Side-chain edits in a minibinder against muconolactone delta-isomerase

The target, muconolactone delta-isomerase: MPHEYLVNIHIQVPASLPPSELDELRRRERDTAQHLAATGHLVRLWRVPGEWANWGLWRAENETELEALLSTLPLRPFMRITVHPTGPHPSDPLATGQ

The starting binder, 89 residues long: HELTEAELEAREAELKAQRRELLARIEKARKEEEKVFRRENAKAKKKGKPPVQFDYNASPRLAALFAEYRTLFLRYIVVKDRLDELRAQ

Backbone model:
């Protein structure tokens, strides 16, 4: 059964990175995120307002798979990442349905 | 030439199996690298040096394995996309 992780990502690229290269990396990043979603690994994503940063809900078998999945993101070299494993909670409103 | 849905399903299953096997190799390598890293940090501590964080990207072995994983992932998403297209028809 896959585990869930809340992942916080902050992105900072060097000022020396040419804008055209950054645009291509951002396009590839969007494409990769769509595939991670289609394969069930990226469940949800929230932008941190005012920052180049996000929170994501990820599914992976373990942290090793999570790290491997994160390594597929083109912007990975510019990311500062924190990982917060989560599990089921008996008071989760979705778990207390009928 | 176009693959059938059954051929694509077989290829998807094979790529999933290859991904699982590769992840087991990565996990083993990670544990071995962390063990060496912990021994080196202990030696540095005895010499009064500050500990350093384990950096997966500083390991050429792990970097090579992650590159293999990225290749397998790309092959898997190609097959998955083609299956999704067939199933949407």
């Amino acid at each position: 059964m896959p585990h869930e992780y809340l992942v916080n990502i902050h992105i900072q690229v060097p000022a020396s990175l040419p804008p055209s290269e950054l645009d291509e990396l951002r396009r590839r990043e969007r494409d990769t995120a769509q595939h991670l979603a289609a394969t069930g690994h990226l469940v949800r994503l929230w932008r941190v307002p005012g920052e180049w940063a996000n929170w994501g809900l990820w599914r992976a078998e373990n942290e090793t798979e999570l790290e491997a999945l994160l390594s597929t993101l083109p912007l990975r070299p510019f990311m500062r990442i924190t990982v917060h494993p989560t599990g089921p909670h008996p008071s989760d409103p979705l778990a207390t349905g009928q | 030439h176009e693959l059938t849905e059954a051929e694509l399903e077989a290829r998807e299953a094979e790529l999933k199996a290859q991904r699982r096997e590769l992840l087991a190799r990565i996990e083993k390598a990670r544990k071995e690298e962390e063990k060496v890293f912990r021994r080196e940090n202990a030696k540095a501590k005895k010499k009064g040096k500050p500990p350093v964080q384990f950096d997966y990207n500083a390991s050429p072995r792990l970097a090579a394995l992650f590159a293999e994983y990225r290749t397998l992932f790309l092959r898997y998403i190609v097959v998955k996309d083609r299956l999704d297209e067939l199933r949407a028809q």

The site was a helical surface of the target, with D31, T32, H35, L36, A38 and T39 on one stretch and T64, E65, E67, A68, L69, S71 and T72 on another. The binder's first helix started out against target T64 and E65, its loop residue Y56 touched target E67, and its second helix spanned both stretches. All structures and outcomes here are computed expectations and may not reflect real binding. Each design was built on and compared with the best one so far, called the baseline. Edits always refer to the binder.

Taken together, Y69W+R70I appeared to disfavor predicted binding. On the second helix, Y69 had rested against target A68, L69 and T72, and the larger tryptophan traded T72 for E65. I70 kept the arginine's contacts with target S71 and T72, but binder F66 lost S71. The bulkier ring may have fitted less well, though either edit could have been responsible.

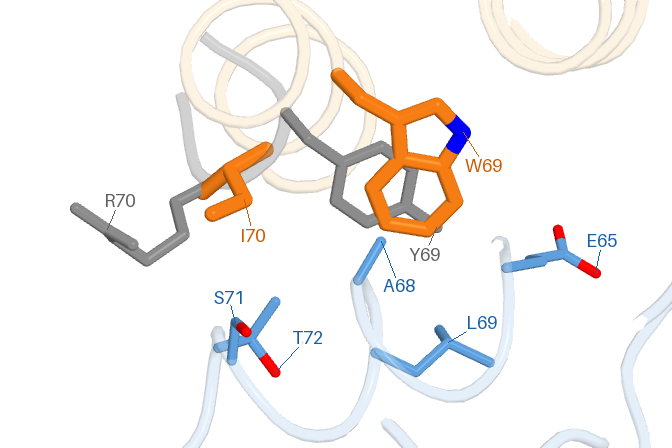
Y69W+R70I by target E65, A68, L69, S71 and T72, with old side chains gray, new ones orange and target residues blue. Only one of the repeated predictions is pictured each time, with dashes for its possible hydrogen bonds; some don't hold up in repeat predictions, and the text doesn't count them.

L23A+R70L seemed to diminish modelled affinity sharply, leaving no reliable bound arrangement. L23 had leaned on target E65 from the first helix, and R70 on target S71 and T72 from the second. Shortening both side chains may have loosened both helices at once.

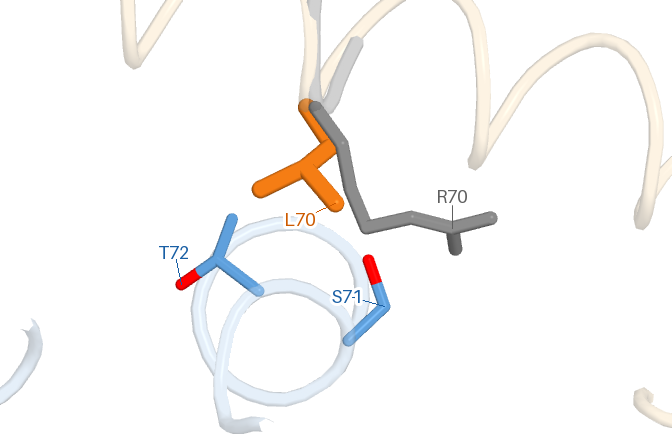
R70L near target S71 and T72, with the variant overlaid on the baseline's pose.

As far as predicted binding went, R19L+Y69H was roughly neutral. Leucine gave up R19's hydrogen bond to target H41 and its salt bridge with target E65. H69 still touched target A68 and L69 but not T72, while binder K80 picked up target T39. Those polar links from R19 looked dispensable, unless other changes compensated.

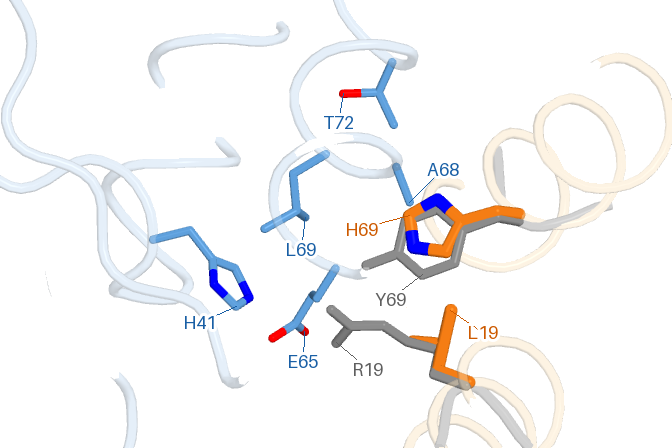
R19L+Y69H beside target H41, E65, A68, L69 and T72.

Carrying E27A+I77R, the binder was predicted to be much weaker than the baseline, and could not be placed with confidence. E27 had both touched and hydrogen-bonded to target T64, a bond that alanine's side chain cannot make. On the second helix, a long, charged arginine replaced the isoleucine that had lain against target H35. The two effects could not be separated.

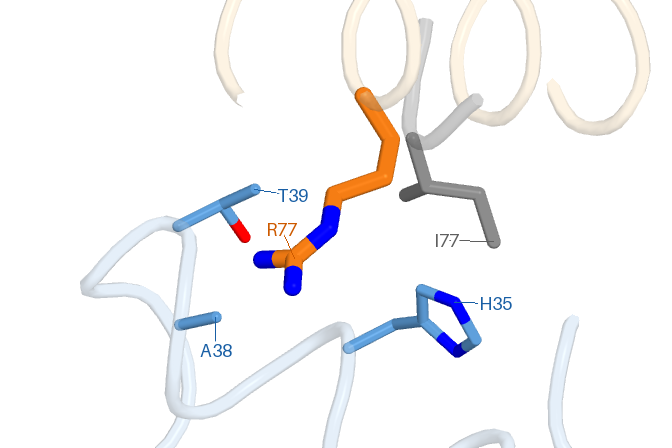
I77R with target H35, A38 and T39.

The I26L+E27L variant's engagement with the target likely faded, going by the model. I26 had sat against target T64, whereas L26 only grazed T64 and A68. L27 touched target N62 and T64 but could not hydrogen-bond. Binder L23 gained target E61 and Y69 bonded to target E65, yet the second helix lost contacts at target S71 and T72. The threonine at target position 64 may have needed its polar partner.

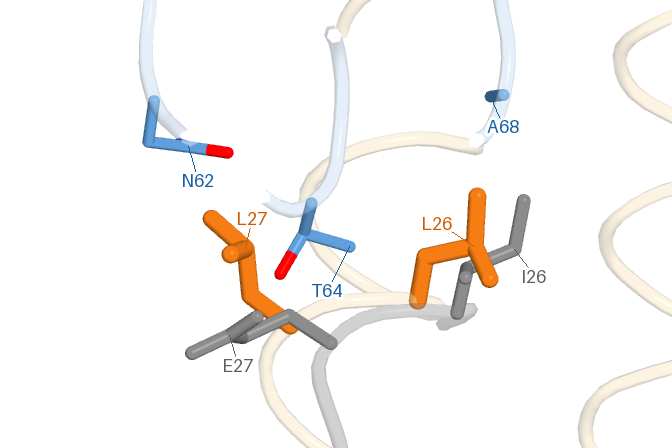
I26L+E27L around target N62, T64 and A68.

With R19F+E27Y in this binder, computed binding went down steeply, and no dependable complex emerged. Aromatic rings replaced the arginine that had paired with target H41 and E65 and the glutamate that had bonded to target T64. Since R19 had been replaced before at no net cost, the tyrosine was the likelier suspect, though that was only an inference.

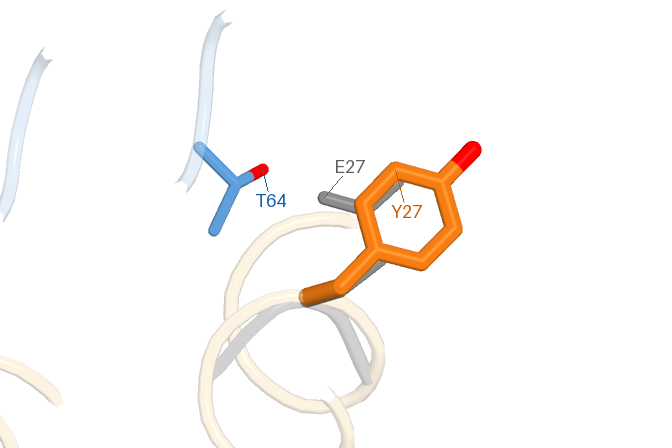
E27Y at target T64, with the variant superimposed on the baseline's pose.

As a pair, Y69F+F73L appeared to work against predicted binding. F69 kept target A68 and L69 but lost T72. F73 had covered target L36 and T72, bridging the two stretches, and the smaller leucine merely brushed L36, L69 and T72. Binder R70 left target S71 and bonded to the backbone of T72. Thinner nonpolar packing was a plausible cause.

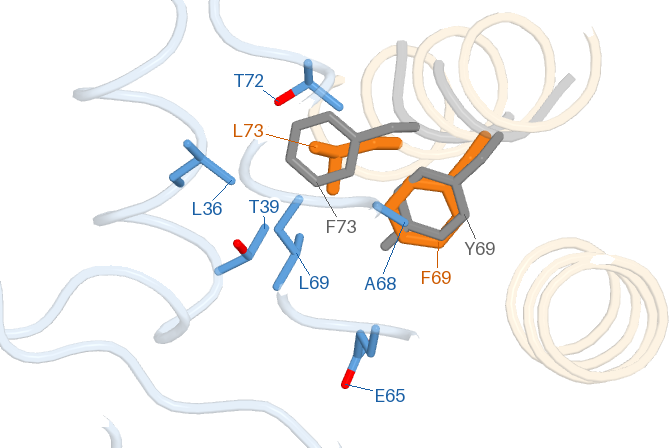
Y69F+F73L among target L36, T39, E65, A68, L69 and T72.

R30F+R70E seemed to cut expected affinity severely, with no trustworthy placement on the target. Phenylalanine could not replace R30's hydrogen bond to target T64, and glutamate reversed the charge beside target S71 and T72. Losing two arginines may also have suited this fairly acidic surface poorly.

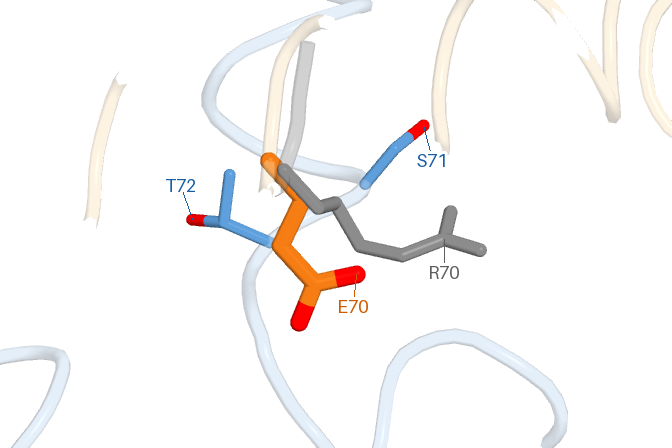
R70E next to target S71 and T72.

For predicted binding, L23Y+R70N was strongly detrimental, and the binder's position was again uncertain. Tyrosine brought a large ring to where leucine had met target E65, while asparagine offered far less reach than arginine toward target S71 and T72. Crowding, lost packing or both could have contributed.

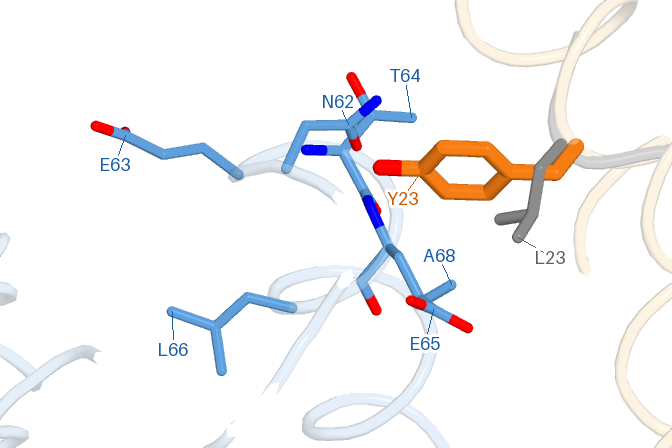
L23Y by target N62 to L66 and A68, with the variant set onto the baseline's pose.

Carrying Y69F+K80F, the binder was predicted to be much stronger, and it became the new baseline. F69 held the same target residues as the tyrosine, A68, L69 and T72. Farther along the second helix, K80 had hardly reached target A38, but F80 settled against A38 and T39. A flat ring suits the methyl groups of alanine and threonine, so this added packing was an appealing explanation, although neither edit was tried alone.

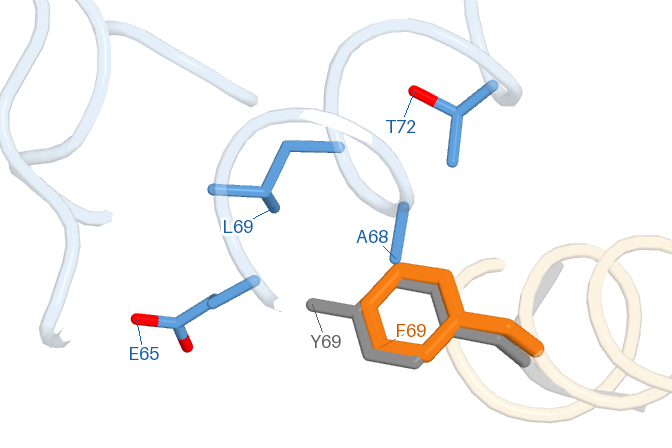
Y69F with target E65, A68, L69 and T72.

The R11E+F66Y variant's modelled engagement remained about steady, and the edits were not kept. Position 11, on the first helix, had no lasting target contact with either charge. Y66 lay against target E67, A68 and S71 just as phenylalanine had. Binder R30 added contacts with target T64 and the backbone of E63, to no evident benefit.

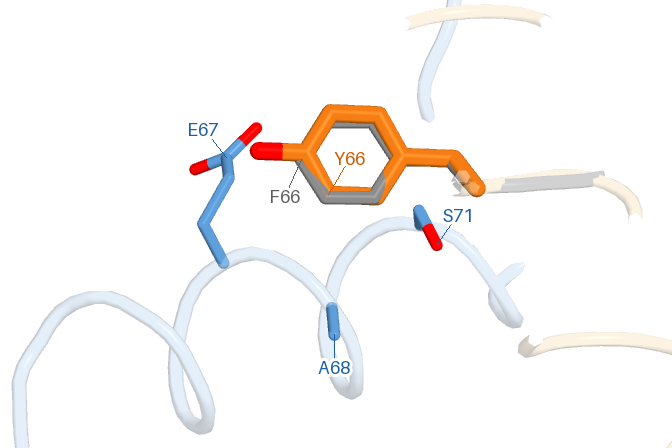
F66Y against target E67, A68 and S71.

With F73L+I77T, expected binding fell a long way. L73 kept target T72 but lost L36, while the smaller, more polar T77 still touched target H35. Binder R70 gained a bond to the backbone of target S71. As with the earlier F73L design, leucine may have been too small to bridge the two stretches.

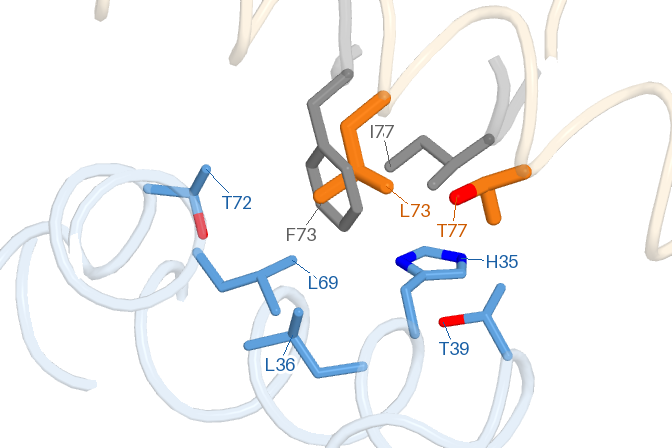
F73L+I77T amid target H35, L36, T39, L69 and T72.

Taken together, R19L+R30L appeared to disfavor computed binding. L19 again lost the links to target H41 and E65. L30 touched target T64 without the arginine's hydrogen bond, and binder E27 lost its own bond to T64 as well. Because R19L had been tolerated in another pair, the loss of polar support at T64 seemed the likelier cause.

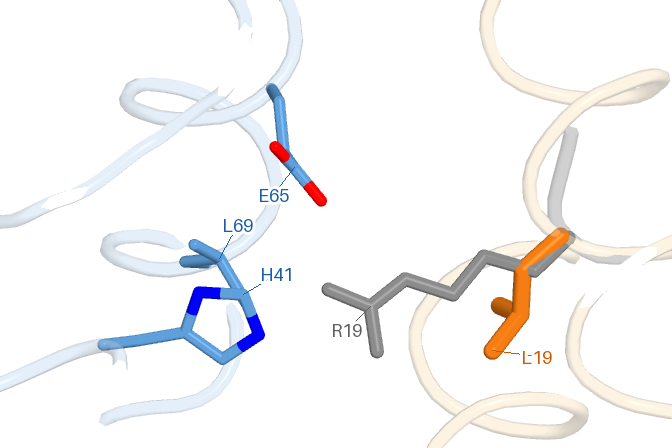
R19L near target H41, E65 and L69.

R30Q+F80Q seemed to lower predicted affinity greatly, and the binder moved to a different pose. Q30 bonded to the backbone of target P77 instead of to T64. Q80 barely reached target R28, where phenylalanine had covered A38 and T39. Changing contacts at opposite ends of the site may have let the binder slip.

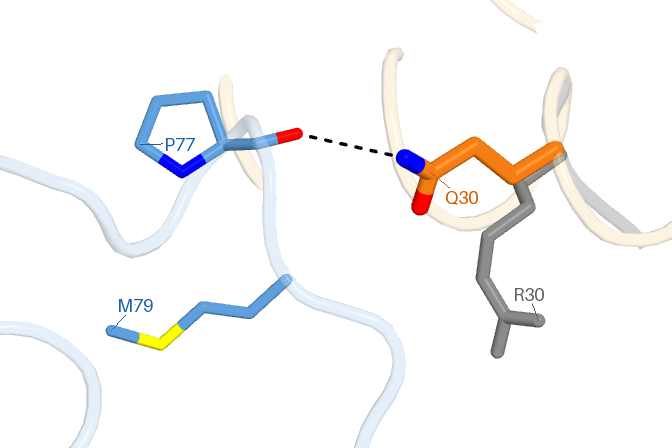
R30Q with target P77 and M79, with the old binder overlaid on the new pose.

In terms of modelled binding, F69A+F73M was highly detrimental and gave no credible bound structure. The two rings, a helical turn apart, had together covered target L36, A68, L69 and T72. A methyl group and a flexible methionine probably could not fill that nonpolar center.

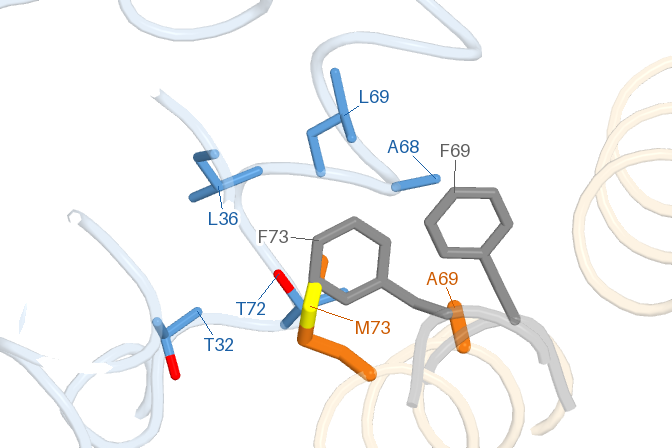
F69A+F73M by target T32, L36, A68, L69 and T72.

Carrying L23Q+I26N, the binder was expected to be far weaker than the baseline, with no well-defined docking position. L23 and I26 had given the first helix a greasy face against target E65 and T64. Amides cost more to take out of water, which may have outweighed any bonds they could offer.

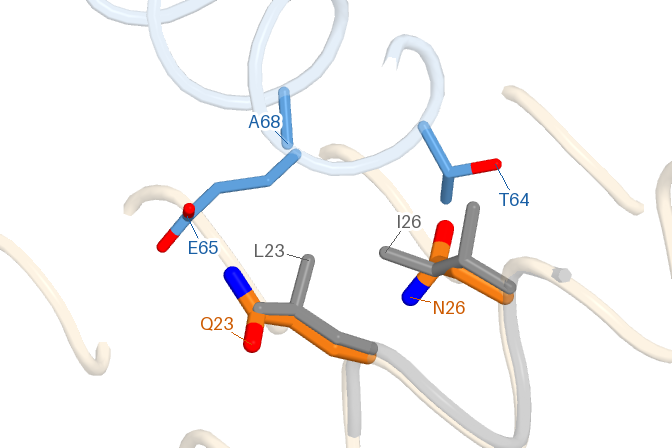
L23Q+I26N near target T64, E65 and A68, with the variant placed on the baseline's pose.

The L23N+N57Y variant's predicted engagement faded markedly, and the pose changed. N23 met target R76 and P77 rather than E65. In the binder's loop, N57 had only skimmed target R76, while Y57 lay against target V13, P14 and F78. The new contacts apparently did not make up for leaving the original arrangement.

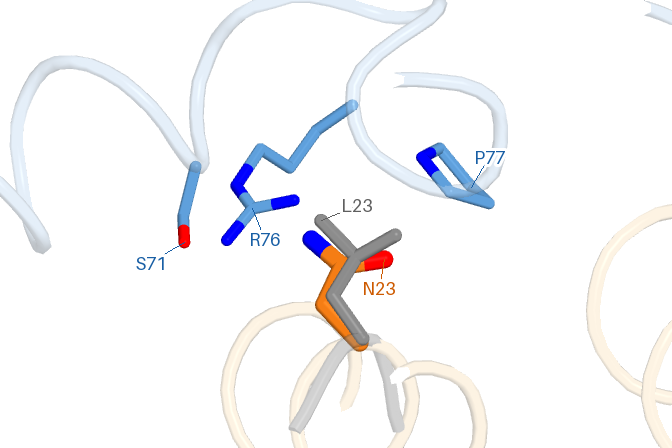
L23N with target S71, R76 and P77, with the old binder superimposed on the new pose.

With F66L+I77R, computed binding went up, and this design became the baseline. L66 kept target A68 and S71 but released E67. R77 retained the isoleucine's contact with target H35, reached D31 and hydrogen-bonded to T32, and a long, positive side chain plausibly suited that polar, acidic corner. Binder F73 gained target T32 and H35, Y76 shifted from target T39 to H35, and R19 let go of target H41 and E65. I77R had fared badly alongside E27A on the earlier baseline, so context seemed to matter, and neither edit could take sole credit.

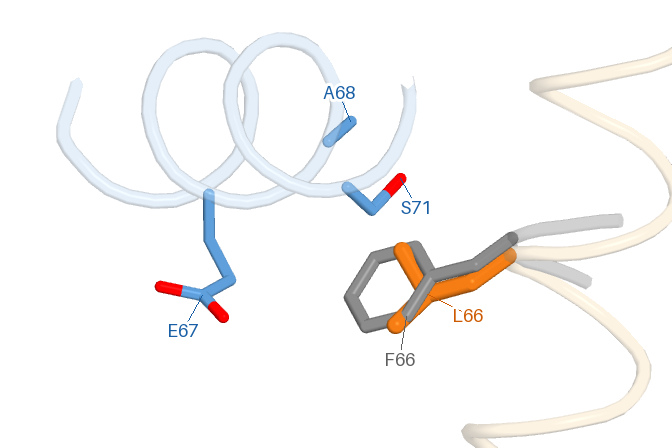
F66L beside target E67, A68 and S71.

As a pair, E34L+N57R appeared to be binding-neutral in the prediction and was not kept. Position 34, on the first helix, stayed off the target. In the loop, N57 had no consistent contact in this baseline, while R57 bonded to the backbone of target P77 but came close to the positive target R76. Attraction and repulsion may have cancelled.

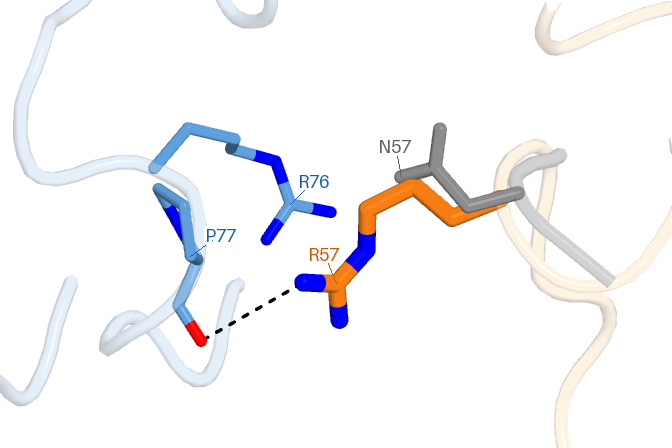
N57R by target R76 and P77.

The best design overall carried F66L+Y69F+I77R+K80F. It had a confidently modelled interface and was predicted to bind far better than the start.

Its sequence: HELTEAELEAREAELKAQRRELLARIEKARKEEEKVFRRENAKAKKKGKPPVQFDYNASPRLAALLAEFRTLFLRYRVVFDRLDELRAQ

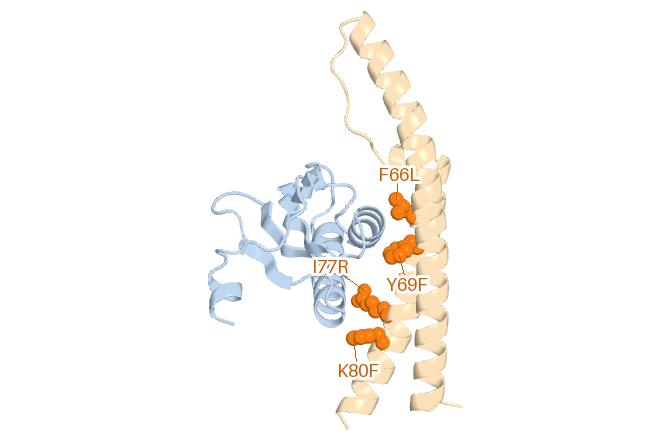
The whole final complex, with the target pale blue, the binder pale orange and the side chains changed from the start as orange spheres.

Bearing in mind that every edit came paired with another, the predictions favored a second helix with phenylalanines at 69, 73 and 80, covering target A68, L69 and T72, then T32, H35 and L36, then A38 and T39. Arginine suited position 70, by target S71 and T72, and in the best design also 77, by target D31, T32 and H35. Y56 and Y76 added contacts but were never varied, while position 66 accepted phenylalanine, tyrosine or leucine. On the first helix, the predictions favored nonpolar L23 and I26 against target T64 and E65, with E27 and R30 hydrogen-bonding to T64. The salt bridge from R19 looked optional, and edits at 11 and 34 showed no benefit. The changes to avoid, on this modelled evidence, were shrinking F73, replacing L23 or R70, stripping the polar partners from target T64, and putting small or polar side chains in place of I26 or F80.